Student: The target is a helix-turn-helix domain-containing protein from Cupriavidus, and its sequence is: MKLAEYLDSTKTSQAAFAKLLGVSQGLVYQWIAGKRPISAEQCPVIERITGGAVTCEELNDRVDWAFVRASRVGAPRDAPAKKSGKPKSAAQLDHPEAA
The binder is a nanobody, and its starting sequence is: QVQLVESGGGSVQAGGSLRLSCAASGYTSRIVVMGWFRQAPGKEREGVAALIPILDKTYYADSVKGRFTVSLDNAKNTVYLQMNSLKPEDTALYYCAAVLALIPDKLDPKLYDYWGQGTQVTVSA
Every structure and outcome we discuss is computed by a structural model, not measured: likely, but unverified.

Student: Take A101I first, in CDR3. Is the variant predicted to be better than, worse than, or the same as the running best, which for now is the starting nanobody?

Tutor: Better, by prediction, so I101 is carried forward. Numbering here simply counts along each chain. In the start, the nanobody's A101 only grazes the target's R48, I49, T50 and G51. I101 lies firmly against I49 and G51, although neighbouring L102 gives up its contact with the target's T12. Probably the larger, greasy side chain simply offers I49 more surface than alanine can.

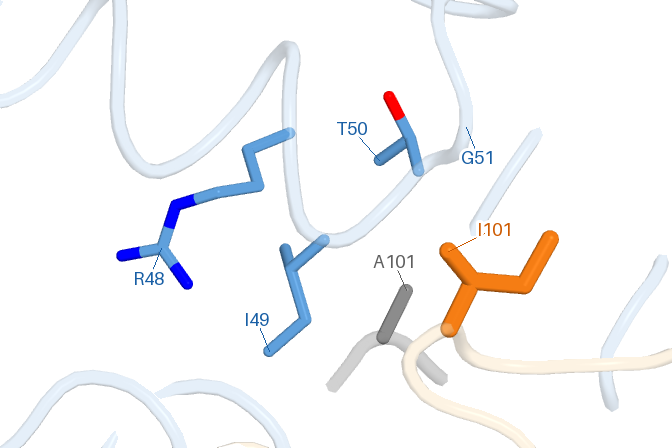
Close-up of A101I, with the old side chain in gray, the new one in orange and the target's R48, I49, T50 and G51 in blue. These views use one predicted model apiece and draw its polar contacts as dashes; the text goes by what most predictions agree on, which may be fewer bonds.

Student: What's the predicted binding outcome of R30A with P104K, one mutation in CDR1 and one in CDR3?

Tutor: A large reduction, so neither is kept. In the running best, the nanobody's R30 lies along the target's R48 despite their like charges, and P104 sits lightly by S9 and T10. With both mutations, the model finds no placement it trusts. Alanine is too short to replace arginine's reach, which may contribute, but the two changes came together and the blame can't be divided.

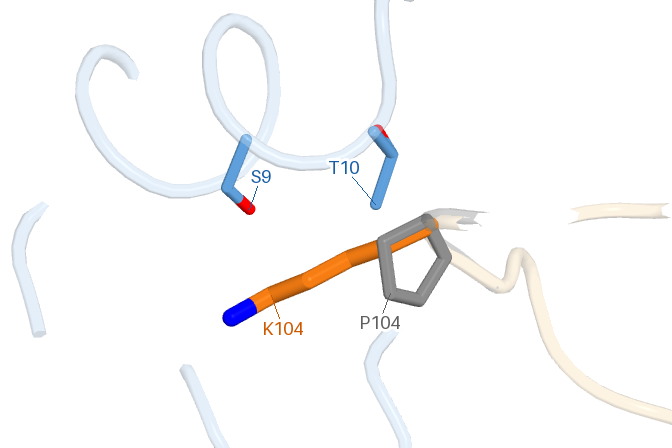
Close-up of P104K, the variant laid onto the earlier design's pose, with the target's S9 and T10.

Student: How is I54F, a single mutation in CDR2, predicted to fare against the running best?

Tutor: It fares far worse in the prediction, so I54 stays. The nanobody's I54 rests on the target's K19 and L20; F54 keeps L20 but loses K19. Since this mutation is alone, the drop belongs to it, at least in this setting. Perhaps the bulkier aromatic ring fits poorly beside the CDR2 neighbours it has here.

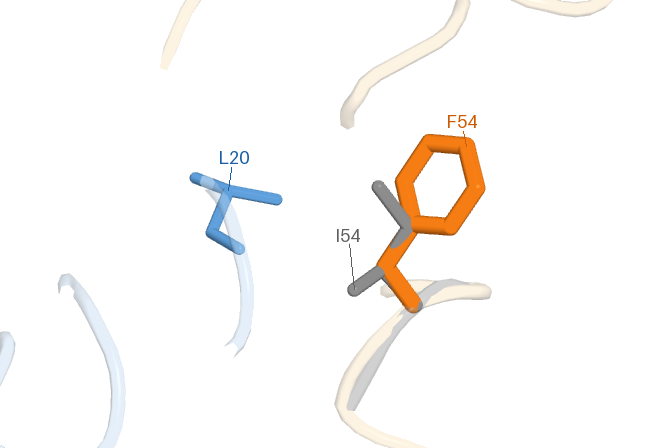
Close-up of I54F, the old binder laid onto the new pose, with the target's L20.

Student: Now four CDR3 mutations together: I101L, L102V, P104M and K106M. Better, worse, or the same, by prediction?

Tutor: Much worse, so the running best stands. Its L102 is deeply involved: the side chain sits among the target's Y6, T10, F17 and L20, while the backbone hydrogen-bonds to Y6 and to the backbone of I49. K106 adds a side-chain hydrogen bond to the backbone of T10. The variant has no reliable modelled pose, so its contacts can't be read. Methionine can't supply lysine's hydrogen bond, a plausible part of the loss, but nothing separates the four.

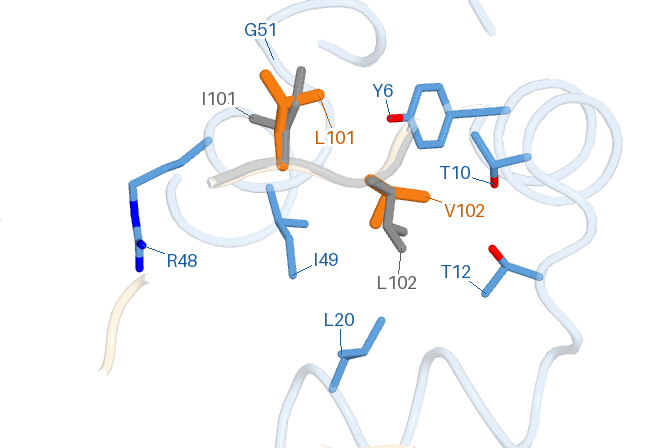
Close-up of L102V and I101L, the variant laid onto the earlier design's pose, with the target's Y6, T10, T12, L20, R48, I49 and G51.

Student: What's the predicted binding outcome of Y27V with L102D?

Tutor: A large reduction, and both are dropped. The nanobody's Y27, in CDR1, has no steady contact with the target, whereas L102 fills the greasy spot near F17 and L20. The model again can't place the variant with confidence. A negative charge is a poor match for those surroundings, so L102D is the likelier culprit, though the pair was never split.

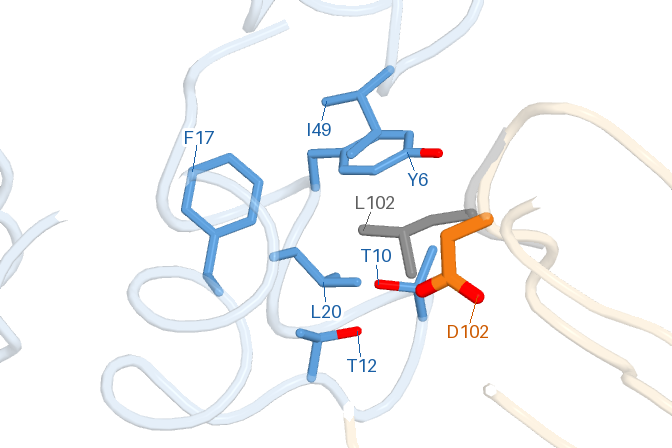
Close-up of L102D, the variant laid onto the earlier design's pose, with the target's Y6, T10, T12, F17, L20 and I49.

Student: How is I101T with K106Y, both in CDR3, predicted to fare against the running best?

Tutor: It fares worse in the prediction, so I101 and K106 remain. T101 still lies against the target's I49 and G51 and adds T50, and the unchanged L102 regains T12. What disappears is the side-chain hydrogen bond from the nanobody's K106 to the backbone of T10; Y106 only skims T10 and T12. That lost bond may outweigh the small gains, but the pair doesn't prove it.

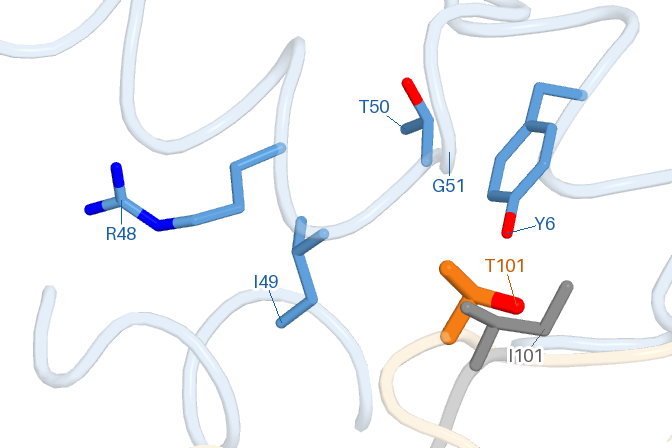
Close-up of I101T, with the target's Y6, R48, I49, T50 and G51.

Student: Next, R30K, I54L, L102W and I103L, spread over all three CDRs. Better, worse, or the same, by prediction?

Tutor: Far worse, so none is adopted. These swaps look mild except L102W: lysine keeps the positive charge of R30, and leucine is as greasy as the isoleucines at 54 and 103. Yet the model loses any dependable pose. Tryptophan is much larger than leucine and may not fit where L102 sits among the target's Y6, T10, F17 and L20, but three other mutations share the result.

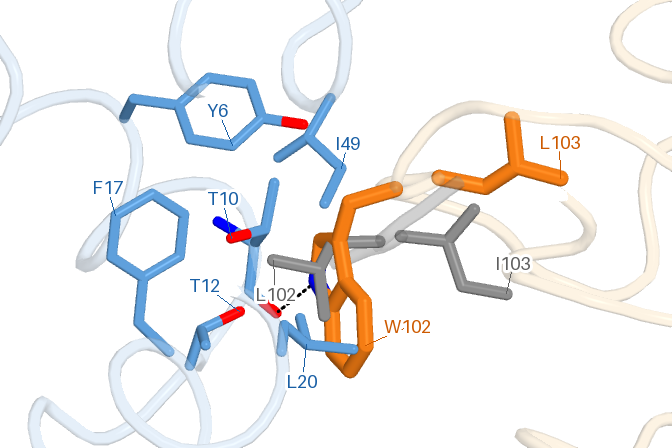
Close-up of L102W and I103L, with the target's Y6, T10, T12, F17, L20 and I49.

Student: What's the predicted binding outcome of I52P, I54F and L55M in CDR2, together with L100F in CDR3?

Tutor: An improvement, and all four are carried forward. The whole pose shifts. F54 touches the target's L20 but not K19, M55 keeps A16 while losing K19 and L20, P52 has no steady contact, and F100 brushes R48 and I49. The nanobody's V32 lets go of I49. In return, its unchanged D56 forms a salt bridge with K19, and L102 reaches T12. That new charge pairing may help pay for the losses. I54F alone was predicted to hurt, so its effect seems to depend on its company.

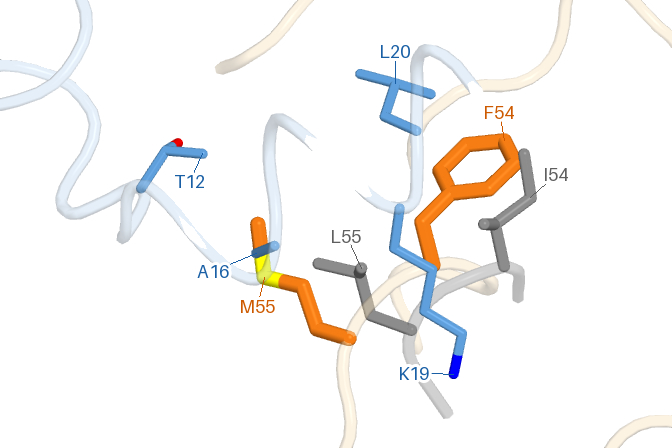
Close-up of I54F and L55M, with the target's T12, A16, K19 and L20.

Student: How is R30G with F54I predicted to fare against this new running best?

Tutor: It fares worse in the prediction, so R30 and F54 stay. I54 recovers the target's K19 while keeping L20, but G30 has no steady contact where the nanobody's R30 lay along R48, and the pose moves. Glycine has no side chain to span that gap, which may explain the drop; the return to isoleucine could also matter.

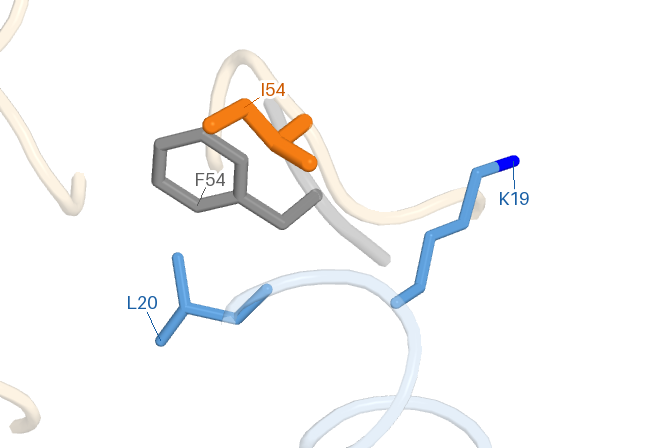
Close-up of F54I, the old binder laid onto the new pose, with the target's K19 and L20.

Student: What about F54Y, D56W, L102W and P104Y together? Better, worse, or the same, by prediction?

Tutor: Much worse, so the running best is unchanged. It has F54 on the target's L20, D56 paired with K19, P104 against T10, and L102 among Y6, T10, T12, F17 and L20. The variant has no trustworthy pose. Uncharged tryptophan can't replace D56's salt bridge, one likely cost among several, and the four can't be told apart.

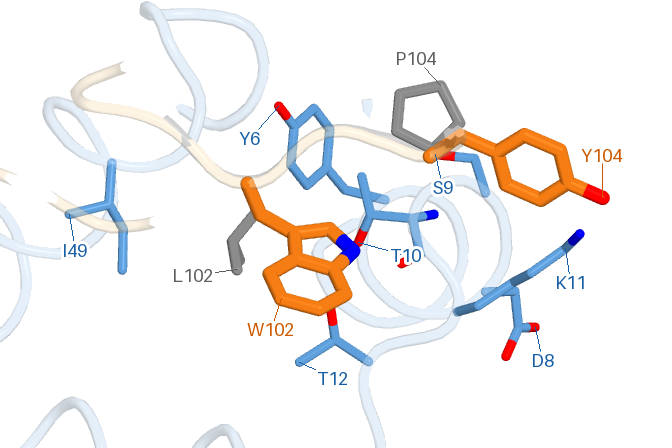
Close-up of L102W and P104Y, the variant laid onto the earlier design's pose, with the target's Y6, D8, S9, T10, K11, T12 and I49.

Student: What's the predicted binding outcome of R30S with F54I?

Tutor: A reduction, so this pair is set aside too. S30 has no steady contact with the target, where R30 had rested on R48; I54 again touches both K19 and L20, and the pose shifts. Serine is probably too short to do arginine's job. As F54I is present here as well, the position 30 change still isn't isolated.

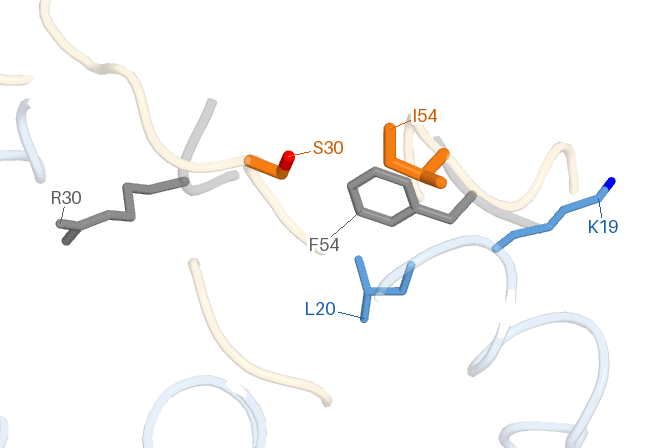
Close-up of F54I and R30S, the old binder laid onto the new pose, with the target's K19 and L20.

Student: How is V33I in CDR1 with Y114L in CDR3 predicted to fare against the running best?

Tutor: It fares better in the prediction, and both mutations are carried forward. Neither position has a steady contact with the target before or after, though the pose shifts. The contacts at these two positions therefore don't explain the gain, and nothing shows which mutation matters.

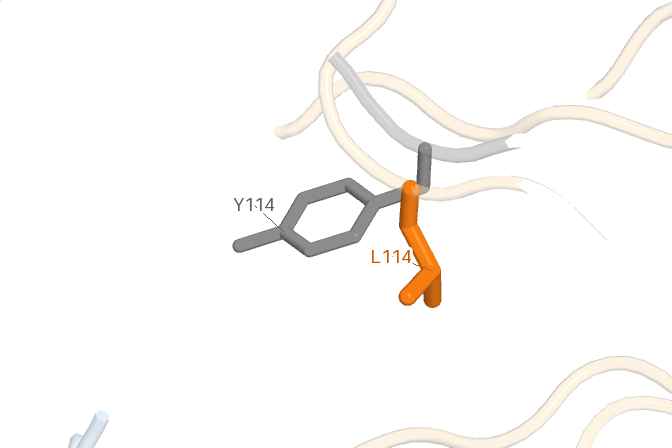
Close-up of Y114L, with no target residue close enough to be drawn.

Student: Now R30D with M55L. Better, worse, or the same, by prediction?

Tutor: Worse, so R30 and M55 stay. D30 does form a salt bridge with the target's R48, replacing an arginine of like charge. But M55, which now rests on T12 in the running best, gives way to L55, which only grazes A16. The lost T12 contact may cost more than the new charge pair brings, though the two mutations aren't separated.

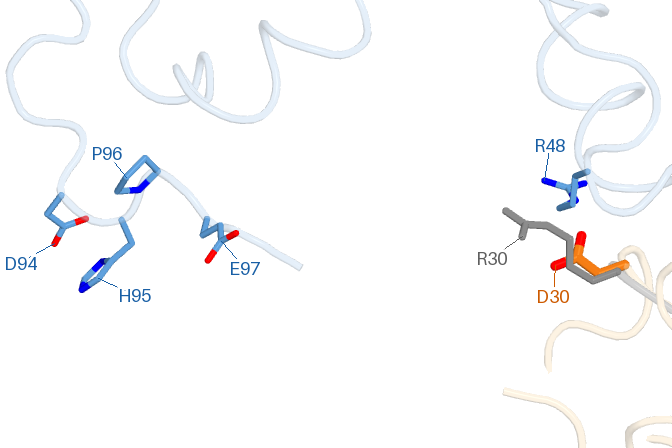
Close-up of R30D, with the target's R48, D94, H95, P96 and E97.

Student: What's the predicted binding outcome of R30S, I101A, K106L and L111D?

Tutor: A reduction, so the running best holds. S30 only skims the target's R48, A101 still sits against I49, and position 111 has no steady contact either way. L106 makes no steady contact, so K106's hydrogen bond to the backbone of T10 is gone, and P104 also leaves T10 as the pose shifts. Leucine's side chain can't hydrogen-bond, a reasonable partial explanation for a four-way change.

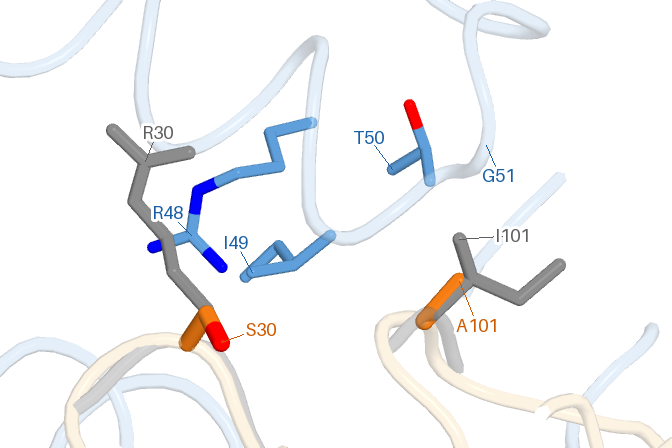
Close-up of I101A and R30S, the old binder laid onto the new pose, with the target's R48, I49, T50 and G51.

Student: How is R30D, V32I, I101A and K106N predicted to fare against the running best?

Tutor: It fares far worse in the prediction, so all four are dropped. There are gains: D30 pairs with the target's R48, and I32 touches I49 as well as the L20 that V32 already met. But A101 only brushes its surroundings, N106 makes no steady contact, and P104 loses T10. Asparagine is polar but shorter than lysine, so it may not reach T10. The other changes may contribute too.

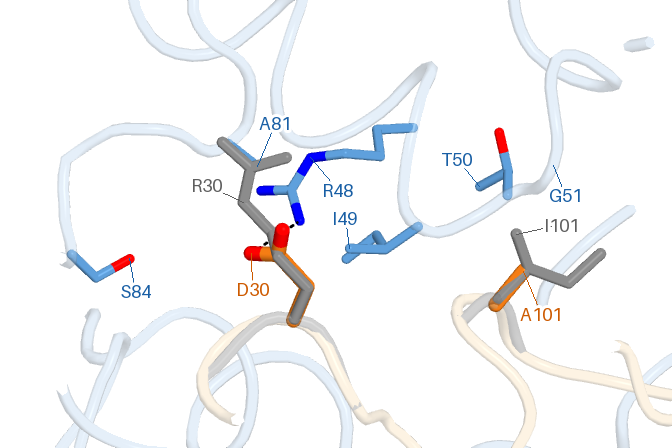
Close-up of I101A and R30D, the old binder laid onto the new pose, with the target's R48, I49, T50, G51, A81 and S84.

Student: And P53D, F54I, F100W and L102T together? Better, worse, or the same, by prediction?

Tutor: Far worse, so nothing changes. In the running best, F54 covers the target's A16, K19 and L20, P53 lies lightly by K19, F100 skims R48 and I49, and L102 holds its central place. The variant has no dependable pose. Threonine is smaller and more polar than leucine, so it probably suits the greasy spot by F17 and L20 less well, but the mutations arrive together.

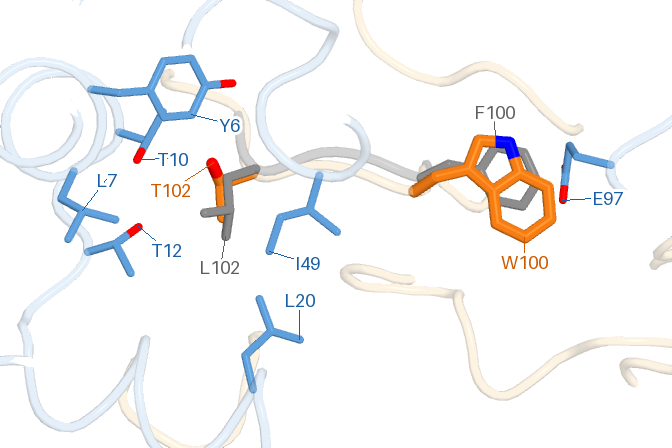
Close-up of L102T and F100W, the variant laid onto the earlier design's pose, with the target's Y6, L7, T10, T12, L20, I49 and E97.

Student: Which design is the overall best, then?

Tutor: The one with V33I, I52P, I54F, L55M, L100F, A101I and Y114L, predicted to be far better than the start. Its sequence is: QVQLVESGGGSVQAGGSLRLSCAASGYTSRIVIMGWFRQAPGKEREGVAALPPFMDKTYYADSVKGRFTVSLDNAKNTVYLQMNSLKPEDTALYYCAAVFILIPDKLDPKLYDLWGQGTQVTVSA

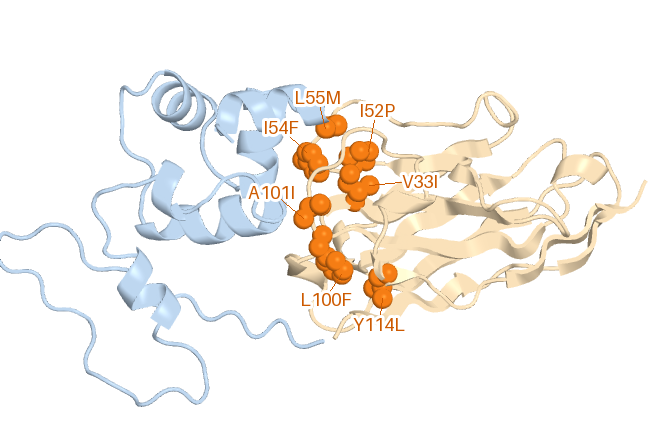
The whole final complex, with the target in pale blue, the binder in pale orange and the side chains that differ from the start as orange spheres.

Student: So what does this target want from a binder?

Tutor: The predictions favor a greasy CDR3 centre. Keep leucine at 102, among the target's Y6, T10, T12, F17 and L20: valine, aspartate, tryptophan and threonine all came with large predicted losses, though always alongside other mutations. At 101, isoleucine against I49 has the clearest support, because A101I was tried alone.

Keep lysine at 106 for its hydrogen bond to the backbone of T10, and proline at 104 beside it; every replacement at either position came in a losing combination. Keep arginine at 30 too. Its match with R48 looks odd on charge, yet even aspartate's salt bridge never came with a predicted gain. None of these three positions was tested alone, so the advice is provisional.

In CDR2, phenylalanine at 54 and methionine at 55 are favored as part of a set with P52 and F100, covering A16, K19, L20 and T12. Avoid judging F54 apart from that set: alone in the earlier background, it was predicted to hurt. I33 and L114 are worth keeping together, for reasons the contacts don't reveal. Above all, avoid charge, extra bulk or lost greasy surface at 102, and don't assume that one new contact will pay for several lost ones.